The target is a CMP/dCMP-type deaminase domain-containing protein from Hyphomicrobiales, possibly a single domain of it: MTDMLLALDVAGQSPNKVRQVGACLRLSDGTVITACNTFPAGVQDLPERHEGDGRFVWMEHAERHAIFAAARQGHATAGARLATTFFPCIDCARAIVDAGITCVETPAPAFEDPVWGHSFLRSSVILAEGGVEVRQVSLPES

The starting binder is a nanobody: EVQLVESGGGVVQPGGSLRLSCVASRIGYKMLVMAWYRQTPGNQRDWLATIVLSTLTFYADSVKGRFTVSRDNAKNTVYLQMNSLRPEDTALYYCRDEFHDYWGQGTLVTVSS

A model of the two together, with the target as the first chain:
């Protein structure tokens, strides 16, 4: 089973009603950590937190969740590989570079996206300058 | 203020190859995220390929394996190498600076016997 299939599977656990994102972080020692975009532990999943821009305020992105899960478990992330079902935003791109992740497998960024396109432009430059190999994948149609 | 100029279009037989070029009109202009699009009659512009700086590339499924986007930093030029051309590749091809949202005027590619 590929890392992207694991990321797609965990995305189904996301409580986000607009966009369910999954991530699979494969550490250099072979350890696999999966995460989706959801509320951090102890941050309450309240109905009003899904309204307006609440999903941007209260939920953590799948990529950063996986990286921080590795940190909480005491795992080194240098040399890791990441599969994510949605192109990383600016904040996640910086986290990917700073975590020493060397390869990201992800769909092509939709630069025309009215919500994320400007973020994707900047995050693509961050990943390129950070020396991160980005491997484009095509996701199954849903 | 800045114009993108495409060149290299023309008429080619099926199975043939063409290389398109895109250059900015202003010396010193930084091309950070550059893309190629095409437009066929009766349709919107279709995204084909993107190059970020000189190393990171993305392709639409329809052209992956046949088209290659690249960059020559010494000439500050972005290229689209088109191989194994088909009649359905006939279109007006545009270069776009995604970061600054500039478009070129397009260069026509016709694939016919």

The site combines a target helical stretch from Leu121 to Glu129, strand residues Val134 and Gln136, and loop residues including Phe87, Phe111 and Glu112. All changes are to the nanobody, and numbering is sequential along each chain. Structures and binding outcomes alike are computational estimates, not measurements. Each design is built from and compared with the working design, the best so far.

What happens with methionine in place of Val33, glycine in place of Leu53 and lysine in place of Arg96? Val33 touches the target's Phe111 and Leu121, Leu53 meets its Ala128, and Arg96 forms a salt bridge with its Glu112.

Result: This design is predicted to bind far worse, and cannot be placed reliably on the target. Glycine removes a hydrophobic side chain and lysine shortens the charge's reach, but any of the three changes could be responsible.

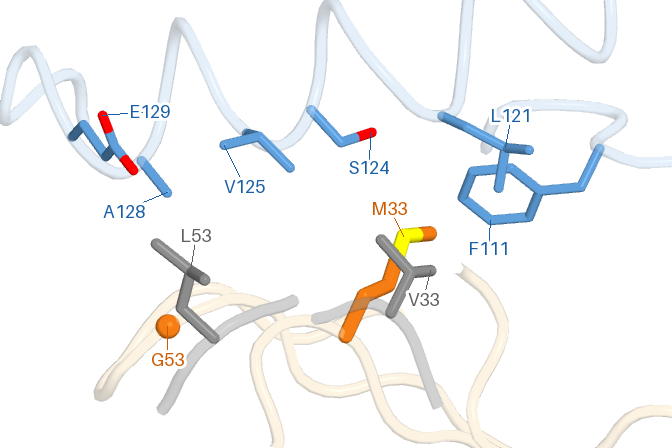
Met33 and Gly53 near Phe111, Leu121 and Ala128, with old side chains gray, new ones orange and target residues blue. These views use one predicted model apiece and draw its polar contacts as dashes; the text counts only contacts that most of the models share.

How does the binder fare with threonine in place of Gly28, isoleucine in place of Lys30 and leucine in place of Phe99? Only Phe99, in CDR3, has consistent contacts, with the target's Leu121 and Arg122.

Result: It is predicted to bind worse. Leu99 keeps both partners and the other two stay out of contact, so the cause is unclear.

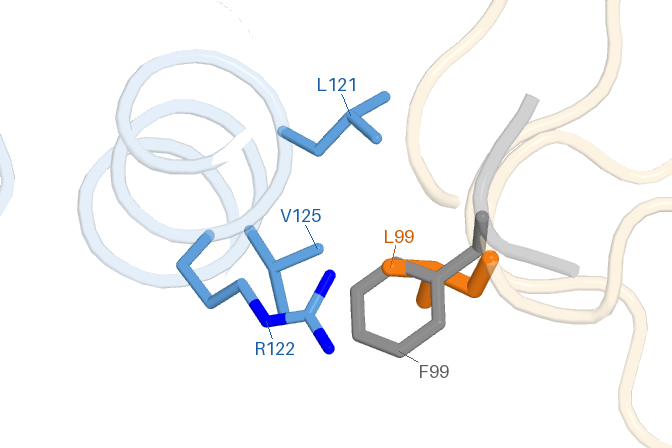
Leucine in place of Phe99, beside the target's Leu121, Arg122 and Val125.

What about isoleucine in place of both Thr50 and Arg96? They meet the target's Phe111 and Glu112, respectively.

Result: The pair is predicted to bind worse. Ile50 still touches Phe111, but uncharged Ile96 loses the salt bridge, the likelier cost.

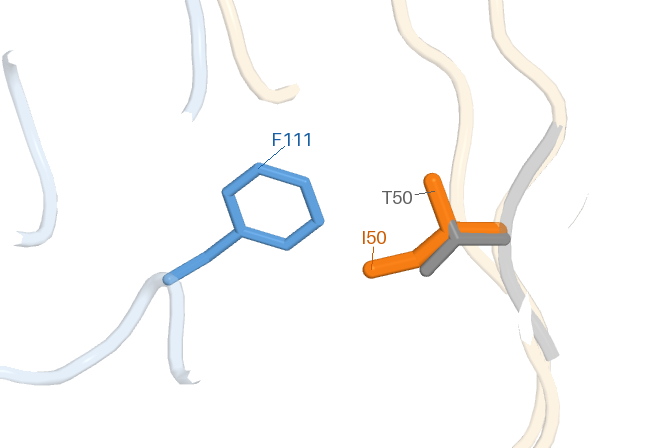
Isoleucine in place of Thr50, beside the target's Phe111.

What follows from histidine in place of Tyr29, methionine in place of Glu98 and tyrosine in place of His100? Glu98, in CDR3, touches the target's Leu121 and lies near its Glu112; the others make no lasting contact.

Result: Predicted to bind better, this becomes the working design. Met98 rests against both Phe111 and Leu121, while His29 and Tyr100 stay clear. Trading repulsion between two glutamates for hydrophobic contact plausibly helps, though that change is not isolated.

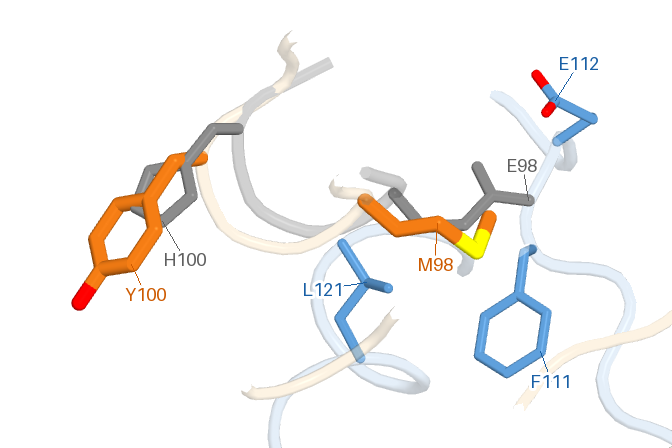
Met98 and Tyr100, with the target's Phe111, Glu112 and Leu121.

What do valine in place of Thr50, serine in place of Tyr59 and asparagine in place of Arg96 do? The originals contact the target's Phe111, Gln136 (by a backbone hydrogen bond) and Glu112, respectively.

Result: The design is predicted to bind worse. Val50 and Ser59 preserve their contacts, but Asn96 has none, again pointing to the missing salt bridge.

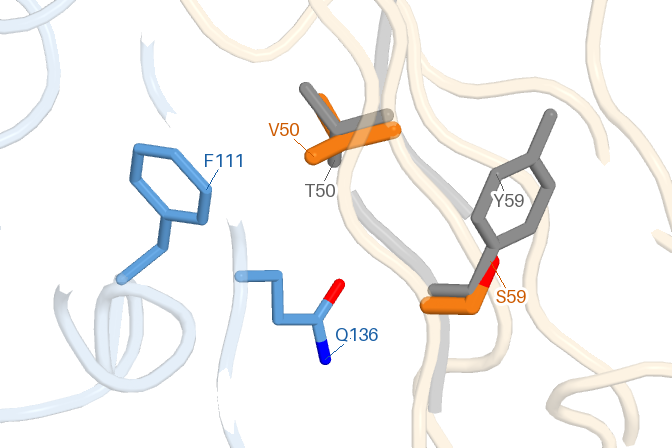
Ser59 and Val50, with the target's Gln136 and Phe111.

How do histidine in place of Thr50 and tyrosine in place of Phe58 compare? Both CDR2 residues touch the target's Phe111, and Phe58 also meets its Phe87, Ala108, Pro109, Val134 and Gln136.

Result: Together they are predicted to bind far worse, with no dependable model of the complex. Burying a hydroxyl or histidine's polar ring in this largely hydrophobic patch may be costly.

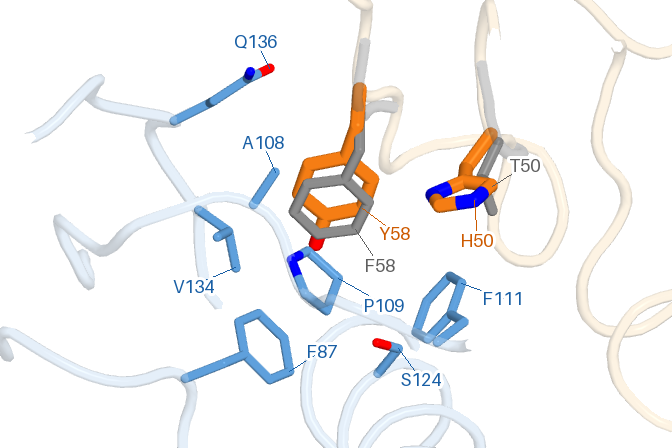
Tyr58 and His50 among the target's Phe87, Pro109, Phe111 and Val134.

What happens with isoleucine in place of Lys30, glutamate in place of Met98 and histidine in place of Tyr100? Only Met98 engages the target, at Phe111 and Leu121.

Result: This partial reversal is predicted to bind worse. Glu98 keeps Leu121 but loses Phe111 and again sits near the negative Glu112, consistent with an acid being unwelcome here.

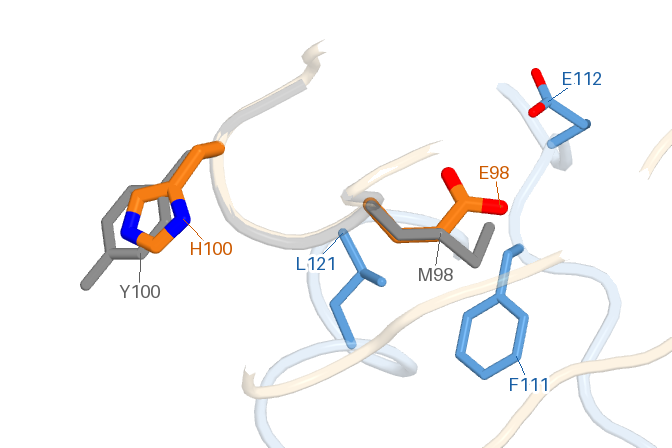
Glu98 and His100, with the target's Phe111, Glu112 and Leu121.

What about arginine in place of Tyr59 and tyrosine in place of Phe99? Tyr59 makes its backbone bond to the target's Gln136, and Phe99 lies against the target's Arg122.

Result: It is predicted to bind about equally well, and the working design stays. Arg59 keeps the bond, which needs no particular side chain. Tyr99 only grazes the target's Leu121 and Arg122, and the binder's Lys64 loses a hydrogen bond to the Gln136 backbone.

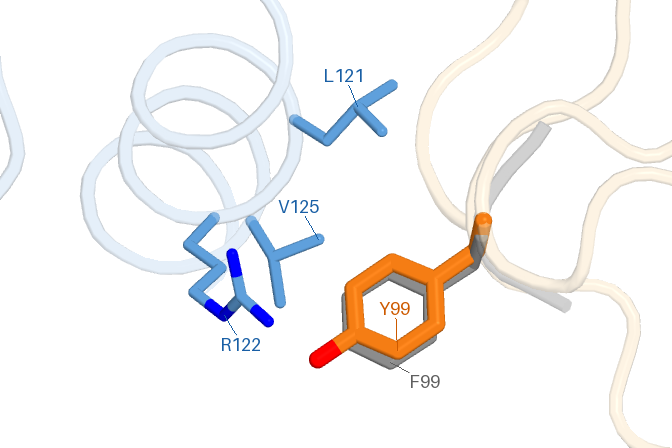
Tyrosine in place of Phe99, near the target's Leu121, Arg122 and Val125.

What comes of aspartate in place of Val52, arginine in place of Leu53 and tryptophan in place of Tyr59? Val52 rests on the target's Ser124 and Val125, Leu53 on its Ala128, and Tyr59 bonds to its Gln136.

Result: The binder is predicted to bind far worse, and its position becomes uncertain. Charges probably suit this mostly nonpolar helix face poorly, although tryptophan may contribute.

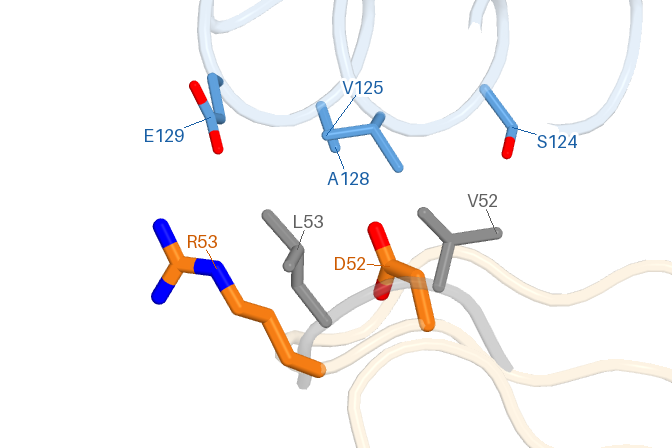
Asp52 and Arg53, beside the target's Ser124, Val125, Ala128 and Glu129.

How does it fare with arginine in place of Leu56, alanine in place of Phe58 and tryptophan in place of Tyr59? Leu56 touches the target's Ala128 and Val134, Phe58 covers the patch from Phe87 to Gln136, and Tyr59 bonds to Gln136.

Result: It is predicted to bind far worse, and no trustworthy arrangement emerges. Losing the ring and adding a charge could each disrupt hydrophobic packing.

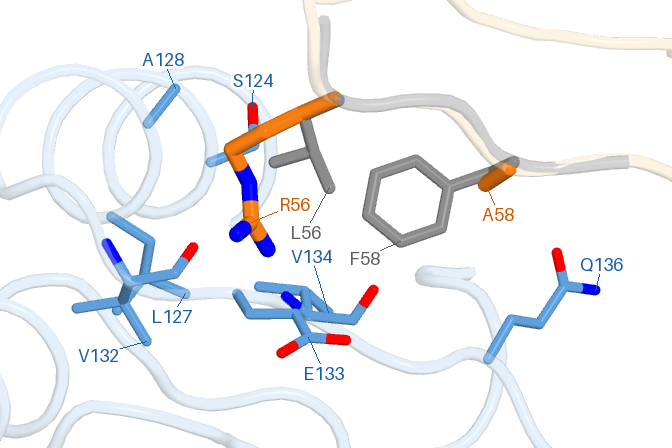
Arg56 and Ala58 laid onto the earlier design's pose, near the target's Leu127, Ala128, Val134 and Gln136.

What about proline in place of Lys30 and phenylalanine in place of Thr50? Lys30, in CDR1, has no regular partner, while Thr50 touches the target's Phe111.

Result: The pair is predicted to bind better and is carried forward. Phe50 meets Phe111, as the binder's Val33 now also does, while Pro30 stays out of contact. Aromatic packing or a stiffer CDR1 could explain the gain.

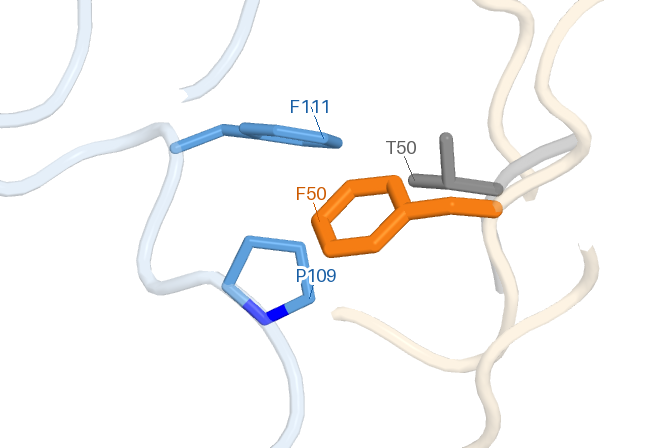
Phenylalanine in place of Thr50, beside the target's Pro109 and Phe111.

What follows from isoleucine in place of Leu32, glutamine in place of Tyr59 and tyrosine in place of Phe99? Leu32 brushes the target's Val125, Tyr59 bonds to its Gln136, and Phe99 meets its Leu121 and Arg122.

Result: This design is predicted to bind worse. Ile32 and Gln59 keep their contacts, but Tyr99 loses Arg122 and the binder's Leu56 loses the target's Leu127. Reduced helix contact may matter, though Tyr99 was earlier part of a neutral result.

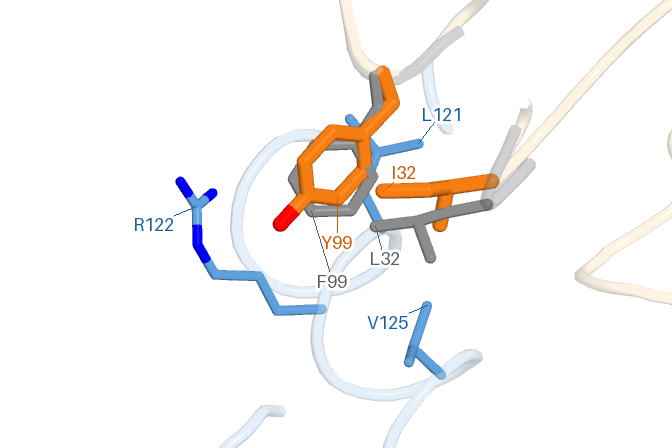
Tyr99 and Ile32, with the target's Leu121, Arg122 and Val125.

What do threonine in place of Gly28, threonine in place of Phe50 and isoleucine in place of Leu56 do? Gly28 has no stable partner, Phe50 touches the target's Phe111, and Leu56 meets its Leu127, Ala128 and Val134.

Result: Predicted to bind better, this is the new working design. Each position keeps its contacts or lack of them. Elsewhere, the binder's Leu53, Phe58 and Met98 gain the target's Glu129, Phe111 and Leu121, respectively, while its Val33 loses Phe111 and its Tyr37 stops packing against Glu112. The interface may settle more snugly, and evidently needs no ring at position 50.

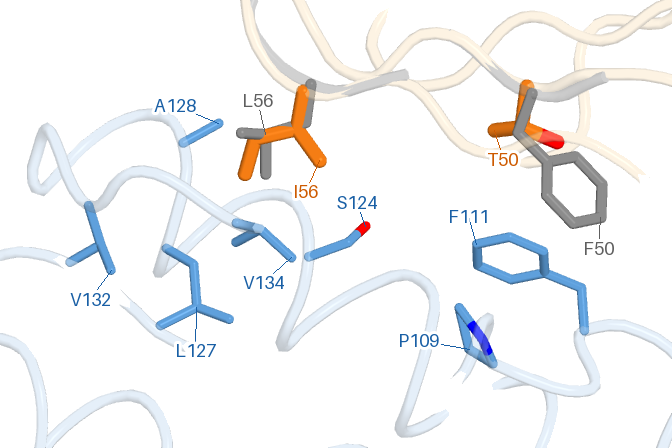
Ile56 and Thr50, with the target's Phe111, Leu127, Ala128 and Val134.

What happens with leucine in place of Ile56, valine in place of Met98 and histidine in place of Tyr100? Ile56 touches the target's Leu127, Ala128 and Val134, Met98 its Phe111 and Leu121, and Tyr100 nothing consistently.

Result: The combination is predicted to bind worse, although the binder's Tyr37 packs against the target's Glu112 again. Leu56 exchanges Leu127 for Ser124, and the shorter Val98 misses Phe111. Either lost hydrophobic contact could be the reason.

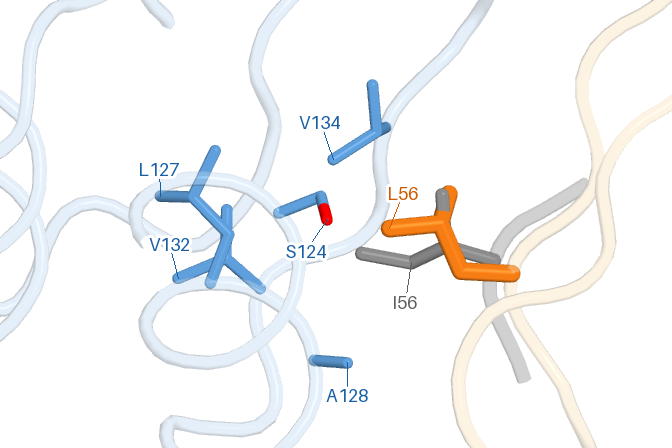
Leucine in place of Ile56, among the target's Ser124, Leu127, Ala128 and Val134.

How do phenylalanine in place of Val52 and threonine in place of Tyr59 compare? Val52 sits against the target's Ser124 and Val125, and Tyr59 bonds to its Gln136.

Result: They are predicted to bind far worse, leaving the complex unresolved. Since several other residues at position 59 keep the backbone bond, a ring crowding the helix is the likelier cause.

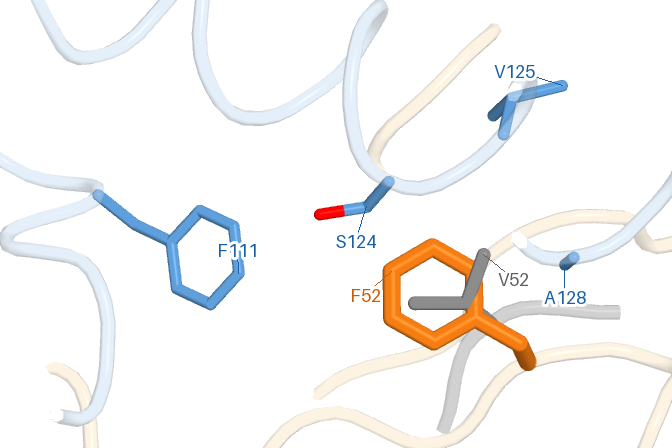
Phenylalanine in place of Val52, near the target's Phe111, Ser124, Val125 and Ala128.

What about methionine in place of Leu53, arginine in place of Ile56 and threonine in place of Arg96? Leu53 touches the target's Ala128 and Glu129, Ile56 its Leu127, Ala128 and Val134, and Arg96 pairs with its Glu112.

Result: This design is predicted to bind far worse and finds no credible placement. It puts a charge against hydrophobic residues and removes the salt bridge, and either could be damaging.

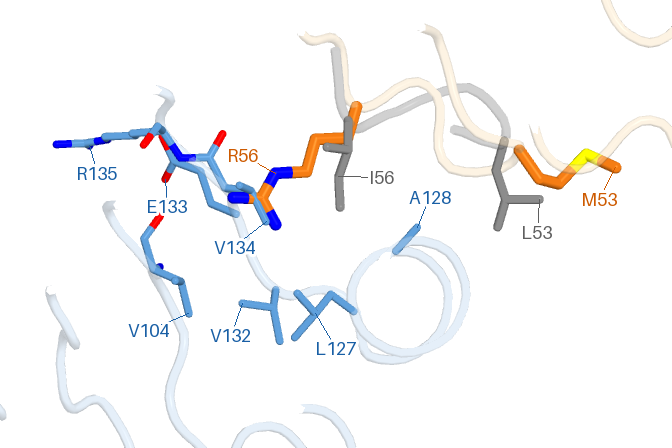
Arg56 and Met53 laid onto the earlier design's pose, near the target's Leu127, Ala128 and Val134.

The best design overall differs from the start by Thr28, His29, Pro30, Ile56, Met98 and Tyr100. It has a confidently modelled interface and is predicted to bind far better than the starting nanobody: EVQLVESGGGVVQPGGSLRLSCVASRITHPMLVMAWYRQTPGNQRDWLATIVLSTITFYADSVKGRFTVSRDNAKNTVYLQMNSLRPEDTALYYCRDMFYDYWGQGTLVTVSS

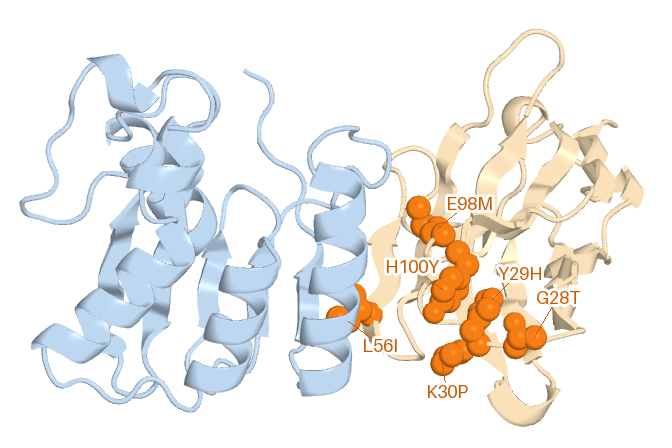
The final complex, with the target pale blue, the binder pale orange and side chains that differ from the start as orange spheres.

For this target, the predictions favor a hydrophobic CDR2 surface, though every change was tried alongside others. The binder's Phe58 covers the patch around the target's Phe87, Pro109 and Val134, while compact Val52 and aliphatic Leu53 and Ile56 line the helix. In CDR3, they favor Met98 reaching the target's Phe111 and Leu121, Phe99 against its Leu121 and Arg122, and Arg96 paired with its Glu112; every design replacing that arginine is predicted to bind worse. Binder position 50 accommodates threonine or phenylalanine, and position 59 bonds through its backbone, with tyrosine and arginine both appearing acceptable. The predictions argue against charges at binder positions 52, 53 and 56, bulk at 52, tyrosine or alanine at 58, and an acid at 98.